Substitutions in a minibinder against a DUF86 domain-containing protein

The target is a DUF86 domain-containing protein. Its site is a mostly helical surface with an adjoining loop, and a 69-residue minibinder meets it with its second and fourth helices.

Target sequence: MSRSTPELLSEALVHLELASSYAGVDDLDQLVIDAICMRLSAGIEVLARLDPNARSRLFGGNWQFMWGMRNRIAHGYLMVDSDIVQQTIETDLPDIVRAVKRELSGV

Starting binder: MSELKKKVKEYLEDKDLDVQFDILLAMYRGKSPKGKEILKEMGLEDVPEEEAKEVAEELAKEFNERKDQ

Folding the sequences together gives this model.
Amino acid sequence: MSRSTPELLSEALVHLELASSYAGVDDLDQLVIDAICMRLSAGIEVLARLDPNARSRLFGGNWQFMWGMRNRIAHGYLMVDSDIVQQTIETDLPDIVRAVKRELSGV
Amino acid sequence: MSELKKKVKEYLEDKDLDVQFDILLAMYRGKSPKGKEILKEMGLEDVPEEEAKEVAEELAKEFNERKDQ
């Protein structure tokens, strides 16, 4: 039984907000970066279950880079490269969270 | 294939996969100092931002569809 769009969005938001919260600590050492990567990957995997039209509406072309980030995390390419993770947190994650929250509030 | 897309693919061919992704991401974001430097290095600083973003998105999609990434 597949989950509904609101259920998927709510599940993804849990992971994405934890990633944002972890990014707020004073010292983003590698352990914190790894935890952020786990949460980003989990959240993006949940979003991958959305209908493609919903993903395109919510994220546009940025979806390709979100999914690419998940793939790099899964293959270990980013486990030591904190710059890309930090850039994602600073430039993409707020907009992703905002889009998900807006969609949930619009029921 | 557009001339811009061909030029970017040729620029990427001799680079490691993680470098290729970083370049495409920089093209897509366009506004960052790192993105501007990469576009300048490719000779693409005068390309309209929207065109660069479309090409970056297209190539990122192709990148994601490869099973050996």

All structures and binding effects here come from computation, not measurement. Each design modifies the running best, initially the starting binder, and every substitution is in the binder.

Q: Phe21, in the second helix, packs against target Phe65, Gly68 and Arg72. What does Phe21→Ile do?

A: Computed binding goes down, and the start remains the running best. No reliable pose emerges, but the smaller, branched isoleucine probably cannot cover the surface that the flat ring spans.

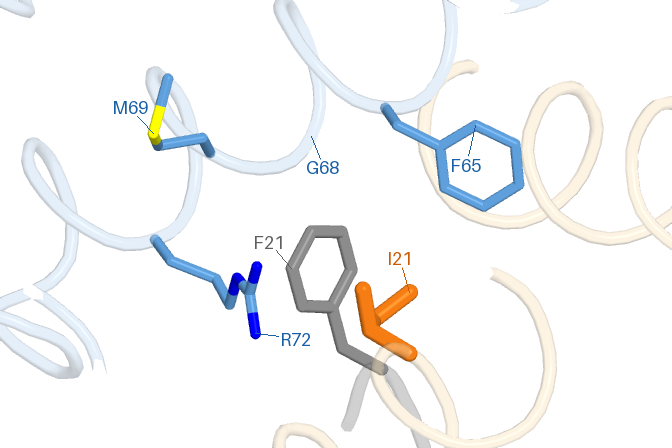
Phe21→Ile near target Phe65, Gly68, Met69 and Arg72, with the old side chain gray, the new one orange and target residues blue. The close-ups each come from a single predicted structure, whose polar contacts are dashed; only those that persist from model to model count as bonds in the text.

Q: Tyr28 lies against target Gly61, Asn62 and Phe65 and hydrogen-bonds to the Asn62 backbone. Ala56 grazes target Phe65, while Asn64 hydrogen-bonds to target Gln64 and rests on Trp67. How does Tyr28→Ser + Ala56→Leu + Asn64→Leu fare?

A: Predicted binding is far weaker, and the design is dropped. Its placement is uncertain. Losing a ring, crowding a small position and removing an amide could each contribute.

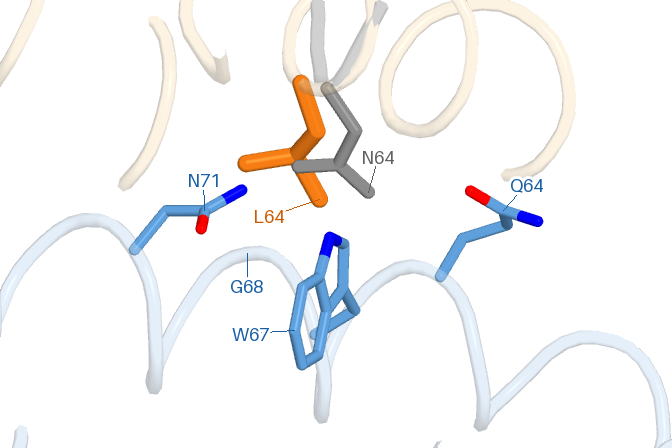
Asn64→Leu, with the variant laid onto the earlier pose, near target Gln64, Trp67, Gly68 and Asn71.

Q: Leu24 touches target Phe65, Pro33 has no lasting contact, and Asn64 bonds to target Gln64. What follows from Leu24→Ile + Pro33→Asn + Asn64→Leu?

A: The predicted loss is large, so the start stays. There is no dependable pose to inspect. Asn64→Leu, shared with the previous design, is a suspect, though neither design isolates it.

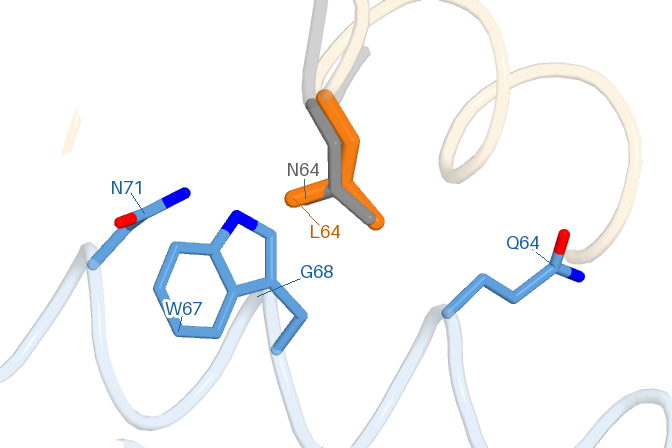
Asn64→Leu beside target Gln64, Trp67, Gly68 and Asn71.

Q: Ala56, in the fourth helix, only brushes target Phe65. What happens with Ala56→Gly?

A: Predicted affinity decreases, and alanine stays. The binder cannot be placed reliably, but glycine removes a methyl group and adds flexibility, which may loosen the helix.

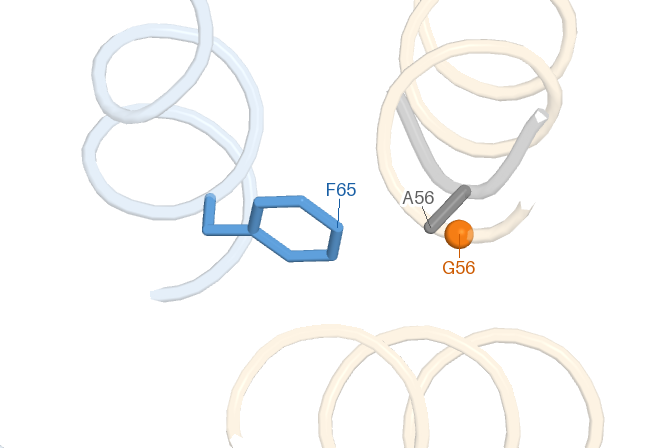
Ala56→Gly beside target Phe65.

Q: Lys67, near the end of the fourth helix, has no steady partner on the target. What does Lys67→Val bring?

A: Computed binding goes up, making this the running best. Val67 packs against target Asn71, His75 and Tyr77, and binder Asn64 gains a hydrogen bond to Asn71. Binder Asp22 also no longer sits close to the like-charged target Asp81. A compact nonpolar group probably settles on this patch more readily than a flexible, charged one.

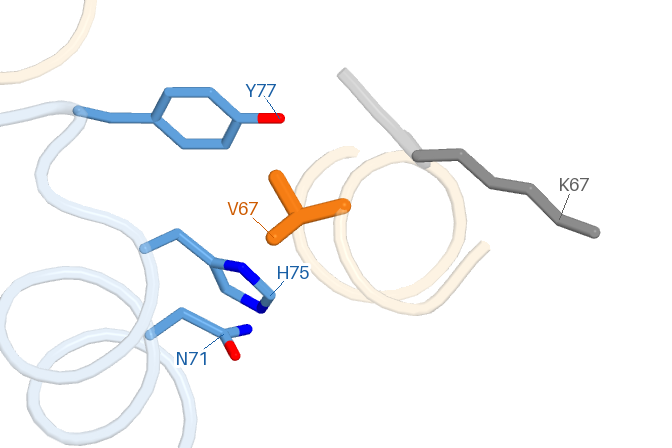
Lys67→Val with target Asn71, His75 and Tyr77.

Q: Loop residue Asp16 makes no steady contact, Leu17 touches target Tyr77, and Glu57 touches target Gly61. How does Asp16→Ser + Leu17→Tyr + Glu57→Val compare?

A: Predicted binding is stronger, and all three join Val67 in the running best. Ser16 stays unengaged, Tyr17 lies against target Arg72, and Val57 keeps the Gly61 contact, although binder Asn64 loses its bond to target Asn71. A ring beside arginine may help, as may removing negative charges, but no single substitution can be credited.

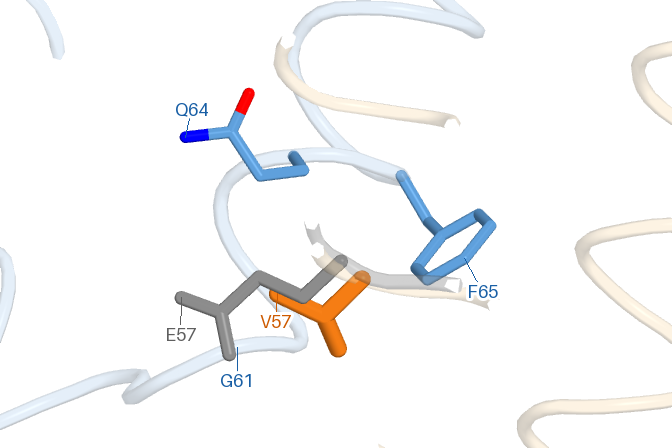
Glu57→Val with target Gly61, Gln64 and Phe65.

Q: Phe21 still spans target Phe65, Gly68 and Arg72. What is the effect of Phe21→Asp?

A: The result is a predicted loss, so phenylalanine stays. Asp21 forms a salt bridge with target Arg72 but gives up the packing. Together with the isoleucine result, this suggests that the position needs a broad aromatic face.

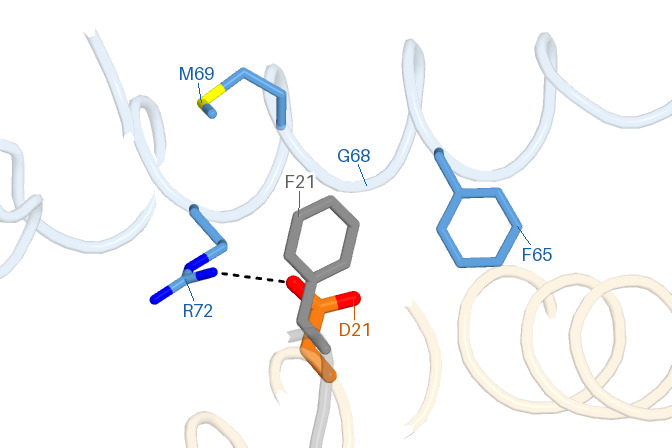
Phe21→Asp with target Phe65, Gly68, Met69 and Arg72.

Q: Asn64 hydrogen-bonds to the backbone and side chain of target Gln64 and leans on Trp67. What does Asn64→Tyr do?

A: Predicted affinity decreases sharply, and the design is set aside. Tyr64 touches target Gly68 in place of those contacts. Binder Tyr17 and Arg29 gain interactions, but Phe21 loses target Phe65, and Val67 loses target Asn71 and His75. The bulky ring probably shifts the interface as well as removing the amide's bonds.

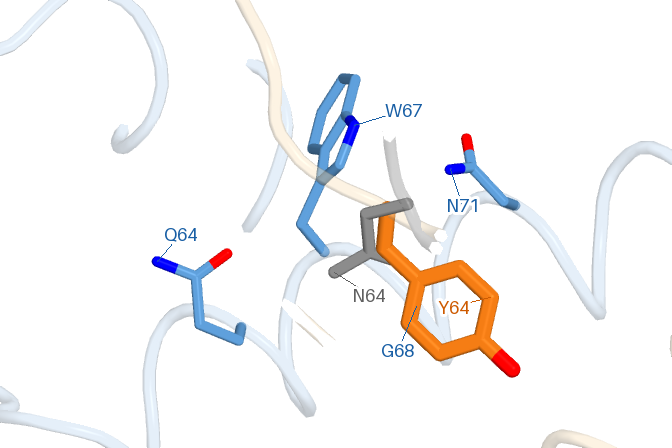
Asn64→Tyr with target Gln64, Trp67, Gly68 and Asn71.

Q: Tyr28 covers target Gly61, Asn62 and Phe65 and bonds to the Asn62 backbone. What comes of Tyr28→Phe?

A: Predicted binding is about the same, and the running best keeps tyrosine. Phe28 retains the packing without the hydrogen bond, suggesting that the hydroxyl adds little.

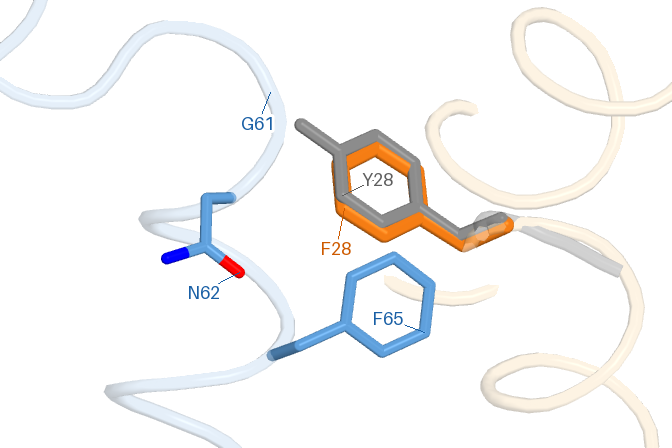
Tyr28→Phe with target Gly61, Asn62 and Phe65.

Q: Ser32 sits in a loop with no lasting target contact. How does Ser32→Lys fare?

A: Computed binding is essentially unchanged, and serine stays. Lysine finds no steady partner either, which probably explains why the added charge matters so little.

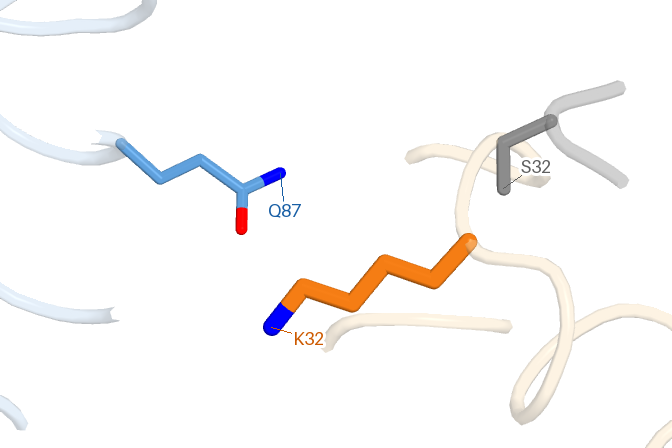
Ser32→Lys near target Gln87, with the old binder laid onto the new pose.

Q: Tyr17 rests on target Arg72, and Lys61 on target Gln64. Arg29 touches target Gln87, hydrogen-bonds to Thr91 and forms a salt bridge with Asp92. What follows from Tyr17→Asn + Arg29→Leu + Lys61→Ser?

A: Computed binding goes down steeply, and none is kept. Asn17 makes no steady contact, Leu29 retains only target Gln87, and Ser61 still touches target Gln64. Binder Tyr28 and Val67 also lose contacts. Losing the arginine's polar bonds plausibly contributes, but the effects cannot be separated.

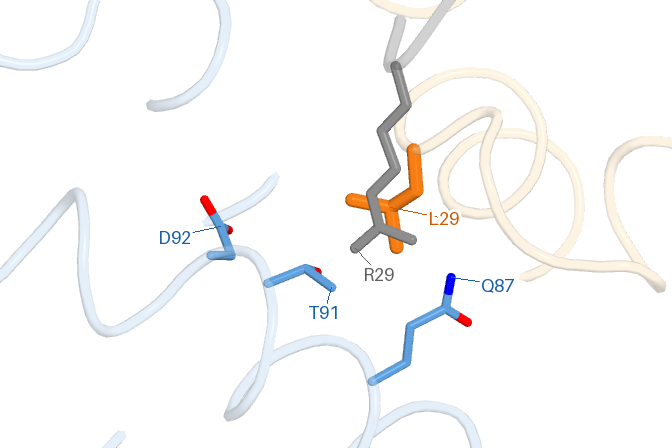
Arg29→Leu with target Gln87, Thr91 and Asp92.

Q: Along the fourth helix, Ala60 meets target Phe65, Lys61 meets target Gln64, and Asn64 engages target Gln64 and Trp67. What about Ala60→Leu + Lys61→Trp + Asn64→Leu?

A: Predicted binding is much weaker, leaving the running best unchanged. No trustworthy pose shows why, though larger side chains may crowd this closely fitting face. Every design so far that replaces Asn64 has a large predicted loss.

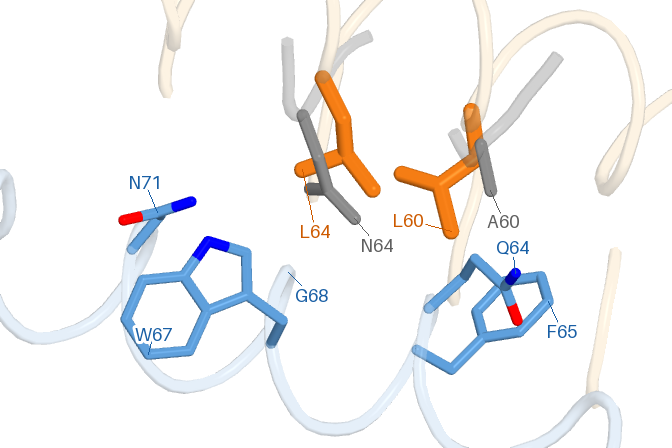
Asn64→Leu and Ala60→Leu with target Gln64, Phe65, Trp67, Gly68 and Asn71.

Q: Arg29 reaches from the second helix to target Gln87, Thr91 and Asp92. What does Arg29→Phe do by itself?

A: Predicted affinity decreases, so arginine remains. Phe29 lies against target Asp92 with neither the salt bridge nor the hydrogen bond. A nonpolar ring is probably a poor partner for that carboxylate.

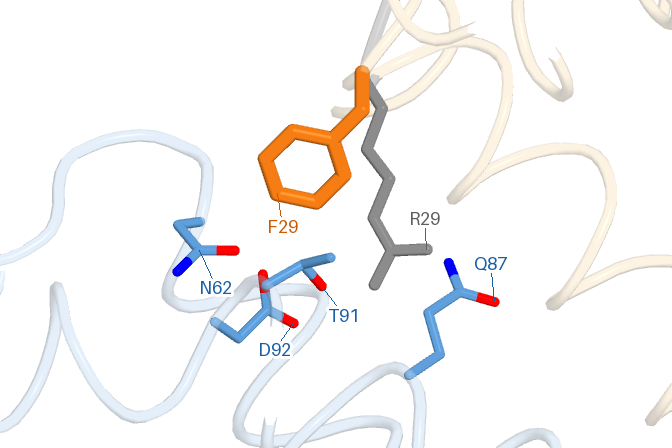
Arg29→Phe with target Asn62, Gln87, Thr91 and Asp92.

Q: Ala56 sits just within reach of target Phe65. How does Ala56→Val compare?

A: Computed binding goes down, and alanine is retained. Val56 packs against target Phe65 and binder Arg29 gains hydrogen bonds, while binder Tyr28 loses target Gly61. These contacts do not readily explain the loss. Alanine favors helices more than either glycine or valine, which could account for both results.

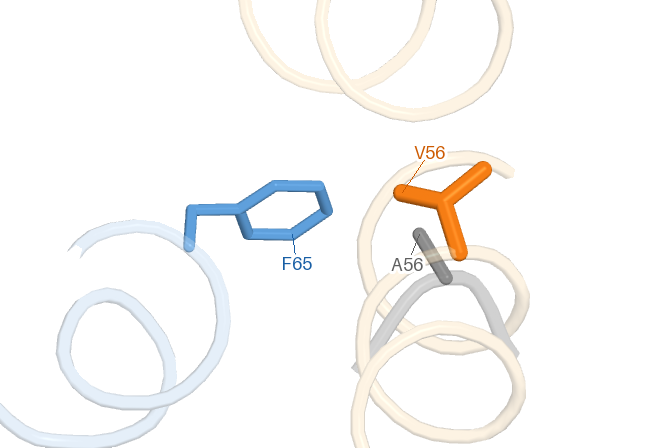
Ala56→Val beside target Phe65.

Q: Asp22, in the second helix, forms a salt bridge with target Arg72. What happens with Asp22→Tyr?

A: Predicted binding is weaker, and aspartate stays. Tyr22 touches target Ile84, but that packing apparently does not make up for the lost charge pair.

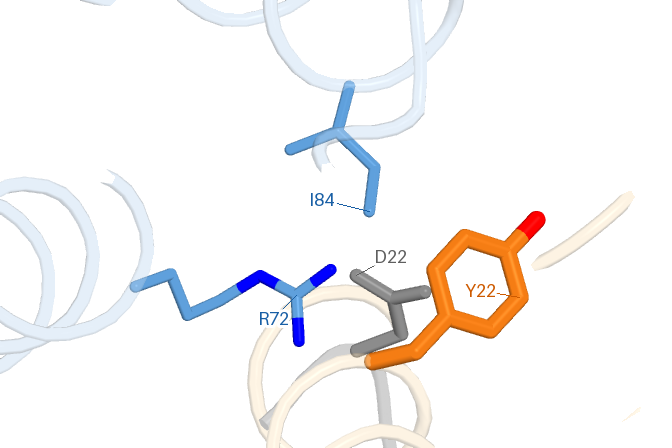
Asp22→Tyr with target Arg72 and Ile84.

Q: Phe63, in the fourth helix, has no steady target contact. What does Phe63→Tyr do?

A: Predicted affinity increases, and this becomes the running best. Tyr63 packs against target Gly68 and Asn71. Binder Asp18 gains hydrogen bonds to target Arg72 and the Leu78 backbone, while binder Tyr28 loses target Gly61 and its bond to Asn62. The hydroxyl may suit this partly polar surface, and some of the gain may come from a resettled interface.

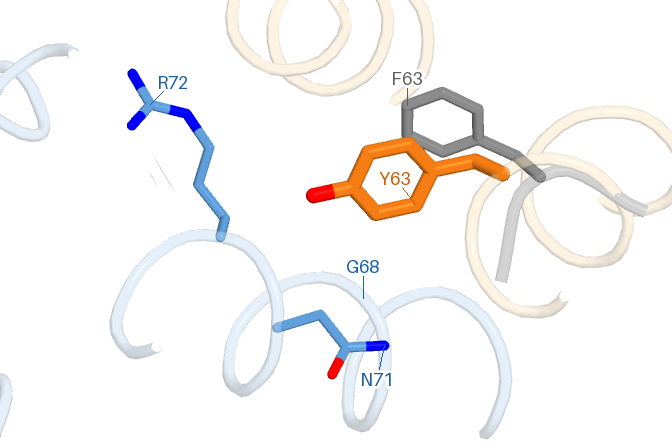
Phe63→Tyr with target Gly68, Asn71 and Arg72.

The best design overall carries Asp16→Ser + Leu17→Tyr + Glu57→Val + Phe63→Tyr + Lys67→Val, and its predicted binding is far stronger than that of the start.

Final binder: MSELKKKVKEYLEDKSYDVQFDILLAMYRGKSPKGKEILKEMGLEDVPEEEAKEVAVELAKEYNERVDQ

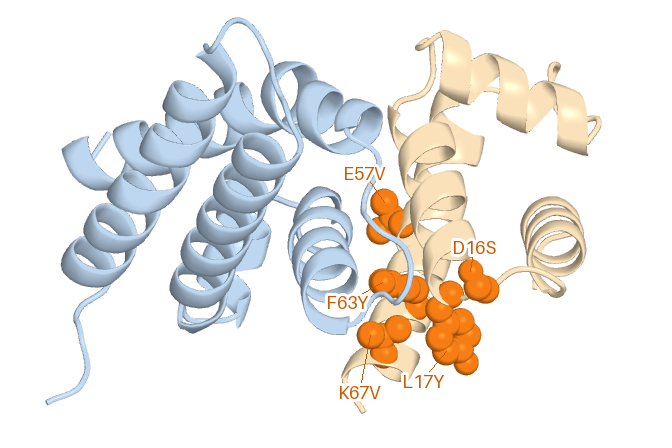
The final complex, with the target pale blue, the binder pale orange and side chains that differ from the start as orange spheres.

The predictions favor a nonpolar cluster around target Phe65, built from aromatic rings at binder positions 21 and 28, leucines at 24 and 25, and the smaller Ala56, Val57 and Ala60. Around it they favor matched polar groups: binder Asn64 bonding to target Gln64 and Asn71, binder Asp22 paired with target Arg72, and binder Arg29 paired with target Asp92. Tyrosine at 63 and valine at 67 extend the packing over target Gly68, Asn71 and His75.

The hydroxyl at position 28 appears optional, and loop position 32 tolerates lysine. The predictions argue against removing the ring at 21, trading either salt bridge for an aromatic side chain, putting glycine or valine at 56, and especially placing a bulky residue at 64.